The target is a cytochrome P460 family protein from Electrothrix.

Target sequence: MSKKKISACFLGVVMLGNVLAAQGEETVEMPKPEGEAVWKYISQENPFNEWTIWEDHQGTDGPDSSFSPSHKLYVNKQAVDSKSVPLNNESMAVSYIRSPADEPQAIVVMYKVKGYNPTAGDWFWARYSLTGEVEDSGKIPRCIACHTKKAADNDYIITHKFDK

Starting binder sequence: SNEEAIKLIKEADKLLSQLFDKLNELYNDYKDDEVFKEVFESVKDLSIAVYEYIDENPDDIDEDFMEEKIEEAEELLEKLEELEEEINQ

In silico complex, binder last:
């Protein structure tokens, strides 16, 4: 009685479990629009250093530009797949804020969450230390003000121009 | 003083956040209303003016300027609250 139970149960469960795990949910779910959840996502679950980079630097040459010439915008698949403005829901854009000496000072995020902030393109905003401490997040008025002035007609993205 | 300037910056930031929160609450119902659109544009212009001023004058905030902007923000918030009251009546 005990011998048959042990052999059949262990082998069957292991084989089925491995097949289901291989077919299972390989996709990473998008984070809640919250500082720590977004940091965990961009640093661990879907590391942004592996994302597509937009380097065309549109809008960085004006007298009001605060961006370094070495500025890079790391963007996820949803952003890349956007045909025009407004960008697709769940689009993310990540960049470093750099000192005049071109040293990284902070990490900043734009994350489109449908219905999150309809007066400003539904963007969630975050600023992190280089080690991931949340310095500010949410509907950050200073970020919104600058991006409204410079890029309201480009879905609030300053450093990359979208085609129609 | 430096302490008073910091206090005024924090107060302006709080009021601007409250303004955008109220605009978002009303947006879906009133985005095409002319009074709402005028107040919305005024709040955007005020926000830009405030943060540009702070950025350009990091060590030399004029307290009278900031107090005037705070009063403008309070007046705009009052307008949005009046519009909201009309909805609820």
């Amino acid at each position: 009685m005990s011998k048959k139970k042990i052999s059949a149960c262990f082998l069957g469960v292991v084989m089925l479990g491995n097949v289901l795990a291989a077919q299972g949910e390989e996709t990473v779910e998008m984070p809640k629009p919250e500082g720590e959840a977004v940091w965990k996502y961009i640093s661990q679950e879907n590391p942004f250093n592996e994302w597509t980079i937009w380097e065309d630097h549109q809008g960085t040459d004006g007298p009001d530009s605060s961006f370094s010439p070495s500025h890079k915008l790391y963007v996820n698949k949803q952003a890349v797949d956007s045909k025009s403005v407004p960008l697709n829901n769940e689009s993310m854009a990540v960049s470093y804020i750099r000192s005049p000496a071109d040293e990284p000072q902070a990490i900043v995020v734009m994350y489109k969450v449908k219905g999150y902030n309809p007066t400003a393109g539904d963007w969630f905003w975050a600023r992190y230390s280089l080690t991931g401490e949340v310095e500010d997040s949410g509907k950050i008025p200073r970020c919104i003000a600058c991006h409204t002035k410079k890029a309201a007609d480009n879905d609030y993205i300053i450093t990359h121009k979208f085609d129609k | 003083s430096n302490e008073e300037a910091i206090k005024l910056i924090k107060e302006a930031d709080k009021l601007l956040s409250q303004l955008f929160d109220k605009l978002n609450e009303l947006y879906n119902d009133y985005k095409d209303d002319e009074v709402f659109k005028e107040v919305f544009e005024s709040v955007k212009d005020l926000s830009i003016a405030v943060y540009e001023y702070i950025d350009e004058n990091p060590d030399d905030i004029d307290e009278d300027f900031m107090e005037e902007k705070i009063e403008e923000a309070e007046e705009l918030l009052e307008k949005l609250e009046e519009l909201e009251e009309e909805i609820n009546q």

All structures and binding effects described here are predicted by computation, and none has been measured in a laboratory.

## Mutant 1

The binder takes Tyr27Met in helix 1 and Lys44Tyr in helix 2. Tyr27 rests against the target's loop residues Pro118 and Thr119, while Lys44 only grazes the target's Thr148.

The pair is computed to be strongly unfavorable, and the starting design remains the running best. No reliable binding pose emerges. Methionine may cover the proline less well than a flat ring does, or the new tyrosine may crowd the interface.

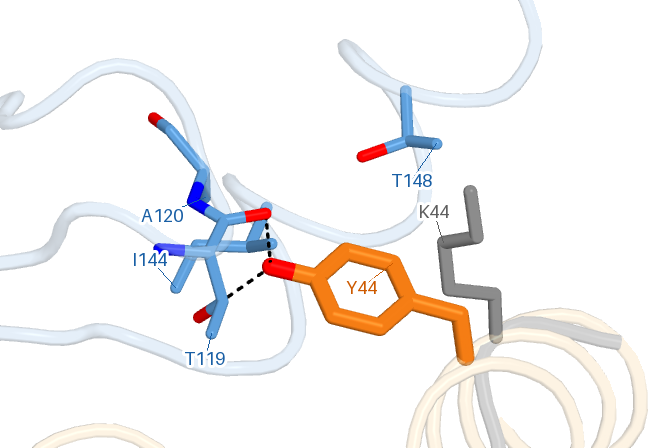
Lys44Tyr near target Thr119, Ile144 and Thr148, with the old side chain in gray, the new one in orange and target residues in blue. These views use one predicted model apiece and draw its polar contacts as dashes; the discussion ignores those that don't recur across predictions.

## Mutant 2

Lys44Val and Tyr51Arg both fall in binder helix 2. Lys44 brushes the target's Thr148, and Tyr51 lies against Pro141 and Arg142 in a target helix.

This mutant is computed to be highly unfavorable, with no dependable placement on the target. Arginine at 51 would put a positive charge beside the target's Arg142, a plausible penalty, though the valine may also contribute.

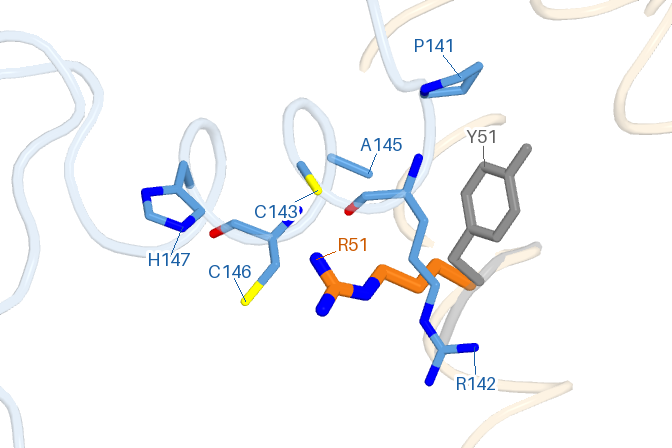
Tyr51Arg, overlaid on the earlier pose, near target Pro141, Arg142 and Ala145.

## Mutant 3

Each binder helix receives a change: Asn24Asp, Val35Thr and Ala73Gly. Asn24 sits against the target's Asn117, Pro118 and Thr119, hydrogen bonding to Asn117 and Thr119, including the latter's backbone. Val35 and Ala73 make no lasting target contact.

Together they are computed to be very unfavorable, and the pose becomes uncertain. Aspartate has asparagine's shape but cannot donate side-chain hydrogen bonds, which the loop probably needs. Glycine could also weaken helix 3.

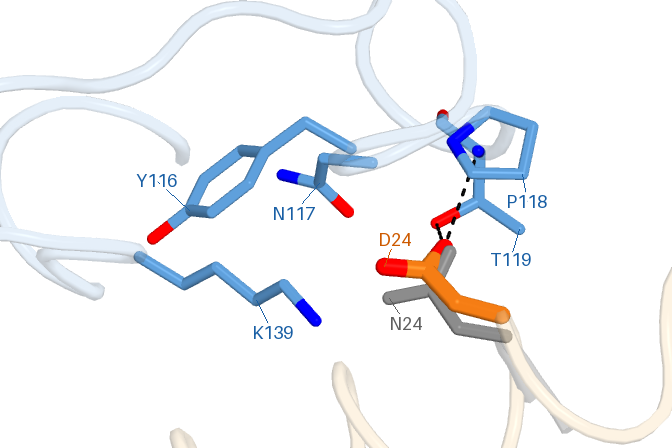
Asn24Asp beside target Asn117, Pro118 and Thr119.

## Mutant 4

Lys22Leu in helix 1 and Ile87Leu in helix 3 replace binder residues that have no consistent contact with the target.

The result is computed to be unfavorable. Neither leucine engages the target, so the contacts do not explain the loss.

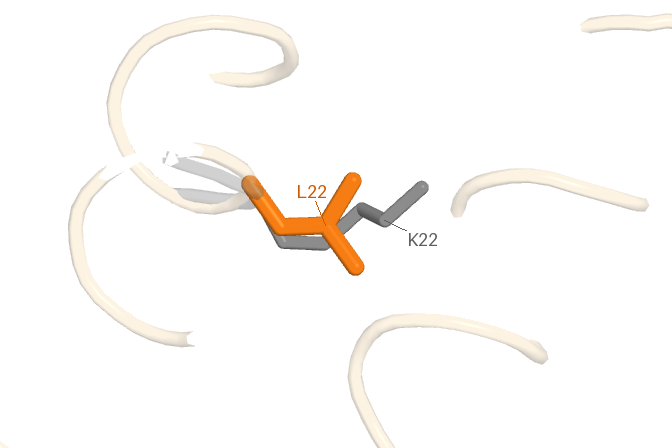
Lys22Leu, with no target residue near enough to show.

## Mutant 5

Binder helix 2 takes Phe40Trp and Glu52Leu. Phe40 leans on the target's Thr119, and Glu52 lies along the target's Lys149, forming a salt bridge with it.

These changes are computed to be strongly unfavorable. The binder finds no convincing pose. Leucine cannot pair with the lysine's charge, and tryptophan may be too large for the space beside the loop.

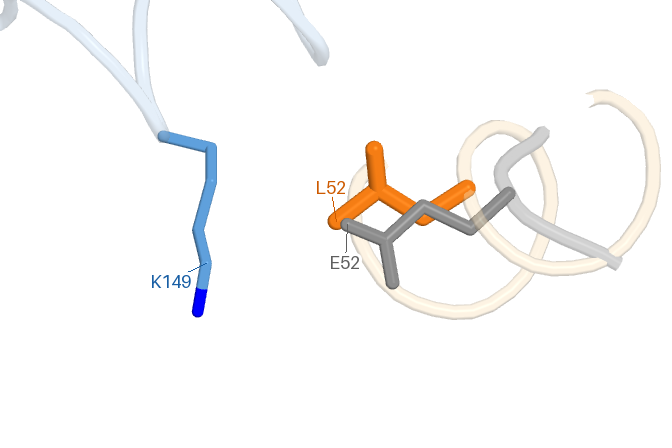
Glu52Leu next to target Lys149.

## Mutant 6

Asp13Pro and Asn24Tyr alter binder helix 1. Asp13 just reaches the target's Pro141, while Asn24 hydrogen bonds to the target's Asn117 and Thr119.

The combination is computed to be highly unfavorable, leaving the complex poorly defined. Either change could account for this: proline tends to break a helix, and tyrosine is unlikely to reproduce the bonds of a compact amide.

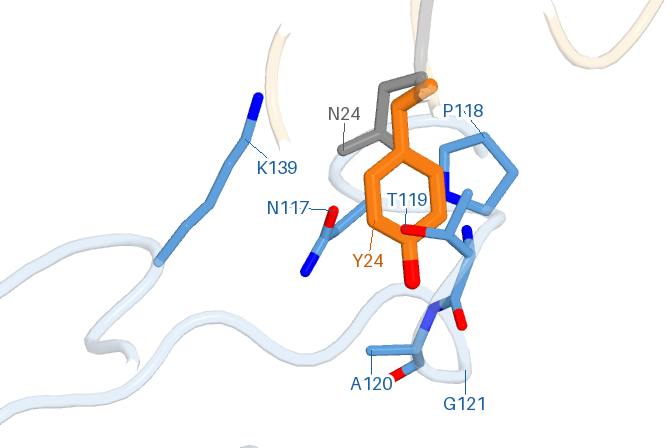
Asn24Tyr, overlaid on the earlier pose, near target Asn117, Pro118 and Thr119.

## Mutant 7

Glu41Ala and Glu52Asp replace glutamates in binder helix 2. Glu41 has no regular partner on the target, whereas Glu52 forms the salt bridge to the target's Lys149.

The mutant is computed to be favorable and becomes the running best, carrying both changes forward. Asp52 keeps the salt bridge, Ala41 stays clear of the target, and binder Phe20 gains contact with the target's Ile144. The shorter acid may let the binder settle differently, or alanine may steady the helix; their effects cannot be separated here.

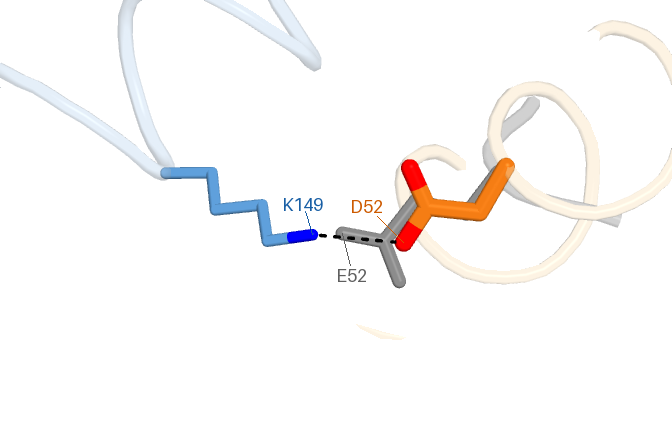
Glu52Asp beside target Lys149.

## Mutant 8

Ile48Tyr and Asp52Tyr sit a turn apart in binder helix 2. Ile48 nestles against the target's Ala145 and Lys149, and Asp52 pairs with that same lysine.

This pair is computed to be very unfavorable. Tyr48 touches the target's Cys146 and Lys149 but not Ala145, and Tyr52 makes no steady contact. Binder Tyr51 also loses the contact with Ala145 that it has in the running best. The likely costs are the missing salt bridge and a ring too bulky for isoleucine's place.

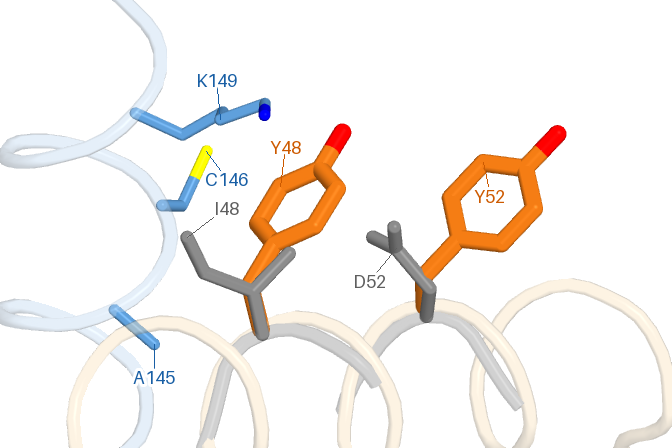
Ile48Tyr and Asp52Tyr near target Ala145, Cys146 and Lys149.

## Mutant 9

The binder changes are Asn24Glu, Tyr51Met and Asp55Tyr. Asn24 bonds to the target's Asn117 and Thr119, Tyr51 covers its Pro141, Arg142 and Ala145, and Asp55, in helix 2, forms a salt bridge with Arg142.

The set is computed to be strongly unfavorable, and no trustworthy pose results. It removes a hydrogen bond donor, an aromatic face and a complementary charge at once, so any of these could be responsible.

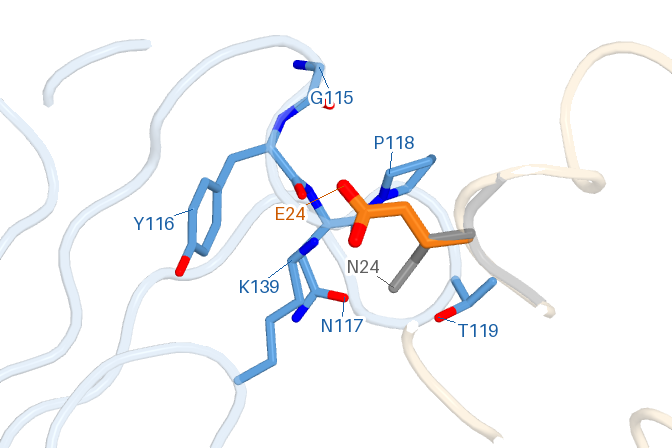
Asn24Glu, overlaid on the earlier pose, near target Asn117, Thr119 and Lys139.

## Mutant 10

Leu16Phe in binder helix 1 joins Lys44Ala and Tyr51Phe. Leu16 touches the target's Pro141, Lys44 skims its Thr148, and Tyr51 spans its Pro141, Arg142 and Ala145.

The outcome is computed to be highly unfavorable, with the binder's position unresolved. Phe51 lacks only the hydroxyl, but this does not establish that the hydroxyl matters. Extra bulk at 16 or the shortened side chain at 44 could equally be the cause.

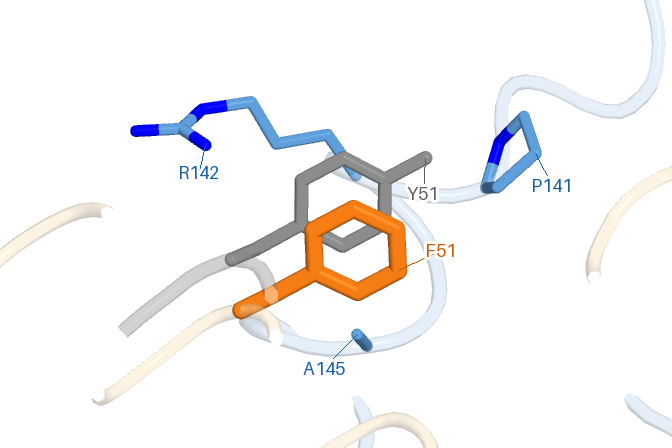
Tyr51Phe near target Pro141, Arg142 and Ala145.

## Mutant 11

Ile48Phe and Tyr51Ser change neighbors on binder helix 2. Both original residues meet the target's Ala145, with Ile48 also reaching Lys149 and Tyr51 reaching Pro141 and Arg142.

They are computed to be very unfavorable. The prediction settles on no clear pose. Serine probably leaves Pro141 poorly covered, while a ring at 48 may again fit badly against the target helix.

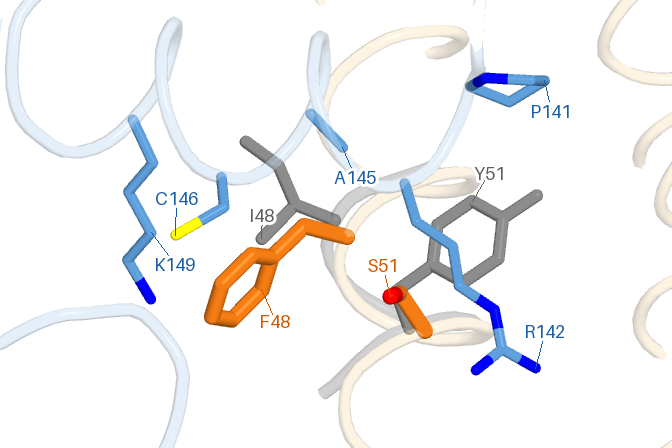
Ile48Phe and Tyr51Ser near target Pro141, Arg142, Ala145 and Lys149.

## Mutant 12

Leu16Arg and Tyr51Leu replace binder residues that both contact the target's Pro141. Tyr51 additionally lies against Arg142 and Ala145.

This mutant is computed to be unfavorable. Arg16 and Leu51 still meet Pro141, and Leu51 makes a backbone hydrogen bond to Arg142. However, it no longer rests against Arg142 or Ala145, and binder Phe20 parts from the target's Ile144. Leucine seems to replace only part of the ring's surface, although the arginine may share the blame.

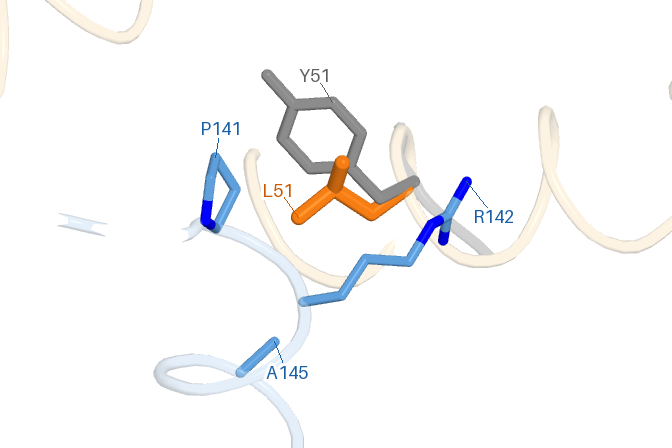
Tyr51Leu near target Pro141, Arg142 and Ala145, with the old binder overlaid on the new pose.

## Mutant 13

Asp13Val and Tyr51Ile introduce branched side chains into the binder. Asp13 lies at the fringe of the target's Pro141, and Tyr51 covers Pro141, Arg142 and Ala145.

The changes are computed to be strongly unfavorable and yield no reliable complex. Isoleucine branches close to the backbone and may follow this surface poorly. Valine, a weak helix former, could add to the loss.

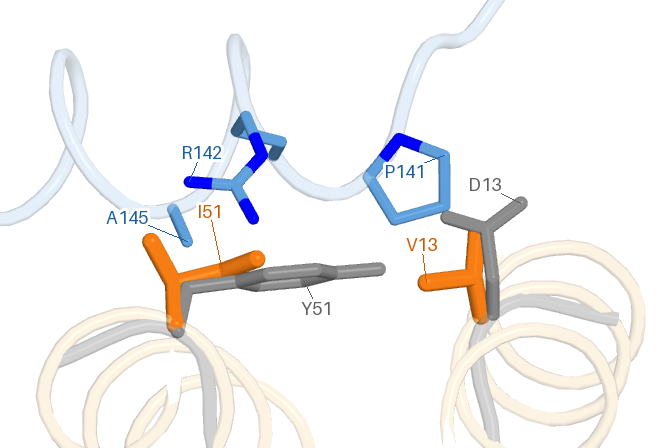
Tyr51Ile and Asp13Val, overlaid on the earlier pose, near target Pro141, Arg142 and Ala145.

## Mutant 14

Phe20Val and Tyr27Phe in binder helix 1 accompany Phe40Met in helix 2. Phe20 contacts the target's Pro141 and Ile144, Tyr27 its Pro118 and Thr119, and Phe40 its Thr119.

The trio is computed to be favorable, and all three changes pass into the new running best. Val20 touches the target's Lys139 instead, Phe27 and Met40 retain their predecessors' partners, and binder Lys44 now rests firmly on the target's Thr148. Smaller nonpolar side chains may let the target loop sit more snugly, but no single change can be credited.

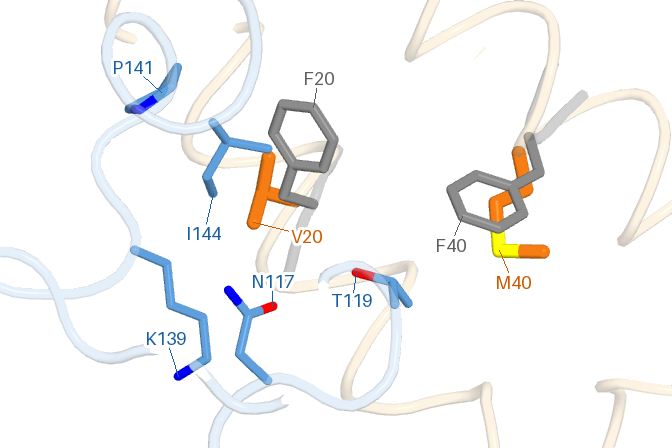
Phe20Val and Phe40Met near target Thr119, Lys139, Pro141 and Ile144.

## Mutant 15

The binder receives Leu16Val, Leu23Asn and Tyr51Met. Leu16 meets the target's Pro141, Leu23 in helix 1 grazes its Thr119, and Tyr51 lies across Pro141, Arg142 and Ala145.

This combination is computed to be highly unfavorable, without a well-defined pose. Coverage of Pro141 probably suffers from both sides, and a polar asparagine may disturb the binder's own packing.

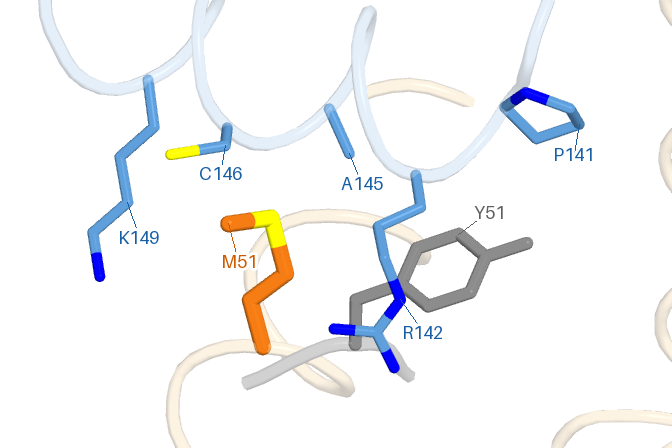
Tyr51Met, overlaid on the earlier pose, near target Pro141, Arg142 and Ala145.

## Mutant 16

Asp13Ser, Asp21Val and Ile54Phe affect the edge of the binder's interface. The original residues make only glancing contact with the target's Pro141, Lys139 and Arg142, respectively.

The mutant is computed to be very unfavorable, and its placement is uncertain. Such light contacts do not readily explain this. Possibly the aspartates help attract a positively charged target patch, or phenylalanine crowds the binder's helices.

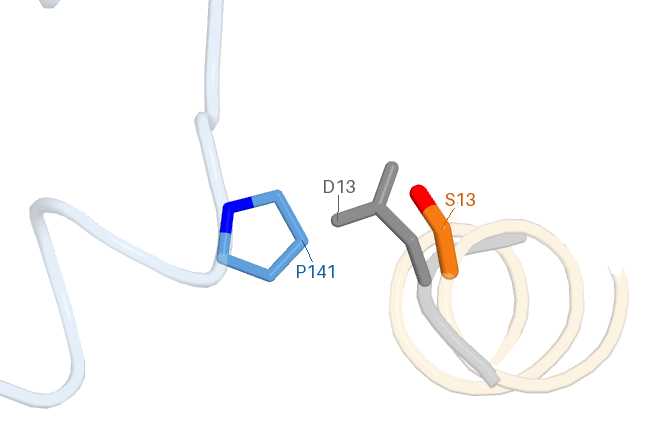
Asp13Ser, overlaid on the earlier pose, near target Pro141.

## Mutant 17

Leu23Tyr, Lys44Arg and Ile48Thr change binder helices 1 and 2. Leu23 brushes the target's Thr119, Lys44 rests on its Thr148, and Ile48 contacts its Ala145 and Lys149.

Their joint effect is computed to be strongly unfavorable. No credible pose is found. Threonine offers less nonpolar surface to Ala145, while the larger groups at 23 and 44 may not fit, even though arginine preserves the charge.

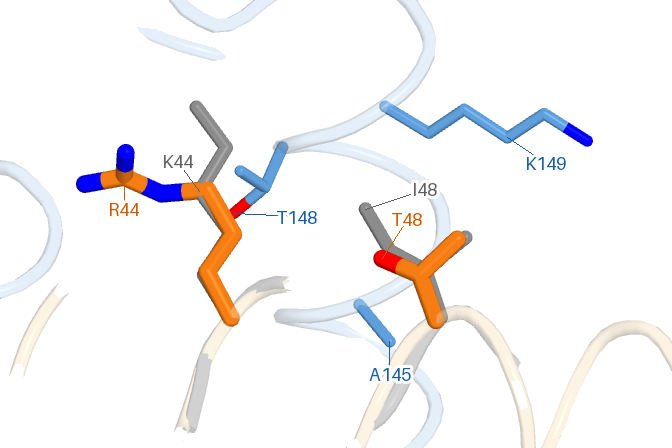
Lys44Arg and Ile48Thr, overlaid on the earlier pose, near target Ala145, Thr148 and Lys149.

## Mutant 18

Val20Phe and Phe27Tyr restore starting residues of the binder, alongside Phe36Tyr in helix 2. Val20 touches the target's Lys139, Phe27 its Pro118 and Thr119, and Phe36 has no stable target contact.

These changes are computed to be unfavorable, so the running best stands. Phe20 returns to Pro141 and Ile144, Tyr27 keeps only Pro118, and Tyr36 grazes Thr119. Binder Lys44 gains a hydrogen bond to the backbone of Thr119. The loss despite these new contacts suggests that the loop prefers the smaller residues at 20 and 27, though Tyr36 clouds the comparison.

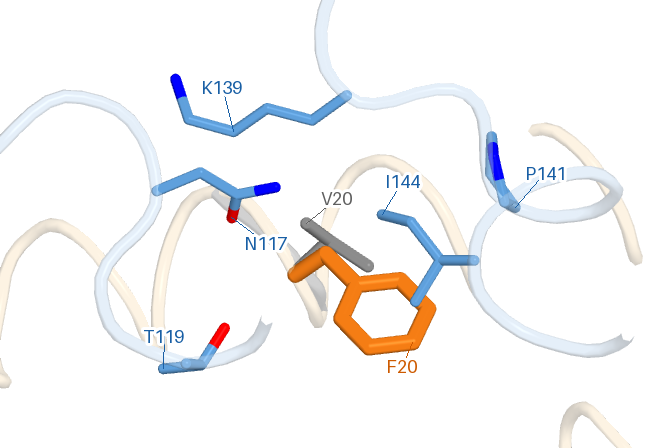
Val20Phe near target Lys139, Pro141 and Ile144.

## The best design

Mutant 14 is the best overall, differing from the start by Phe20Val, Tyr27Phe, Phe40Met, Glu41Ala and Glu52Asp. It is computed to be much more favorable than the starting design, and its interface is predicted with confidence.

Final binder sequence: SNEEAIKLIKEADKLLSQLVDKLNELFNDYKDDEVFKEVMASVKDLSIAVYDYIDENPDDIDEDFMEEKIEEAEELLEKLEELEEEINQ

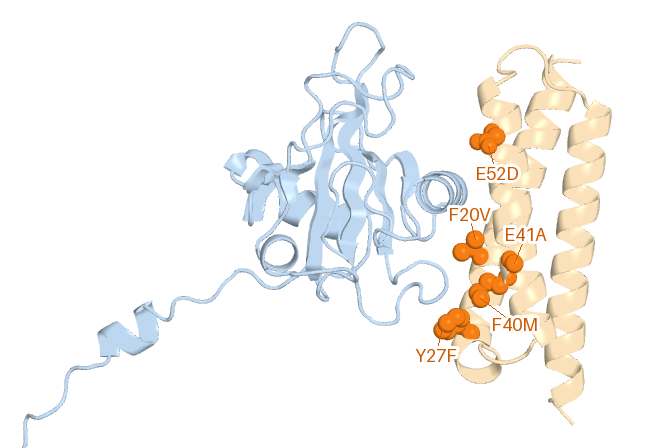
The final complex, with the target in pale blue, the binder in pale orange and side chains that differ from the start as orange spheres.

## What the target wants

At the target loop from Asn117 to Thr119, the predictions favor a compact amide that can donate and accept hydrogen bonds, supplied by binder Asn24. Nonpolar support comes from binder Phe27 against Pro118 and Thr119, Met40 against Thr119, and a small Val20 beside the target's Lys139.

Along the target's helical surface, they favor binder Leu16 and Ser17 at Pro141, with the broad ring of Tyr51 across Pro141, Arg142 and Ala145. A medium-sized aliphatic residue, Ile48, suits Ala145 and Lys149, while binder Lys44 lies on Thr148. Acids at binder positions 52 and 55 complement the target's Lys149 and Arg142.

The predictions argue against replacing binder Asn24, Lys44 or Tyr51, putting a ring or a small polar residue at 48, or removing the acids at 13, 52 and 55. Every mutant combines several changes, so these preferences are inferences, best supported where different replacements repeatedly fare poorly, as at 51.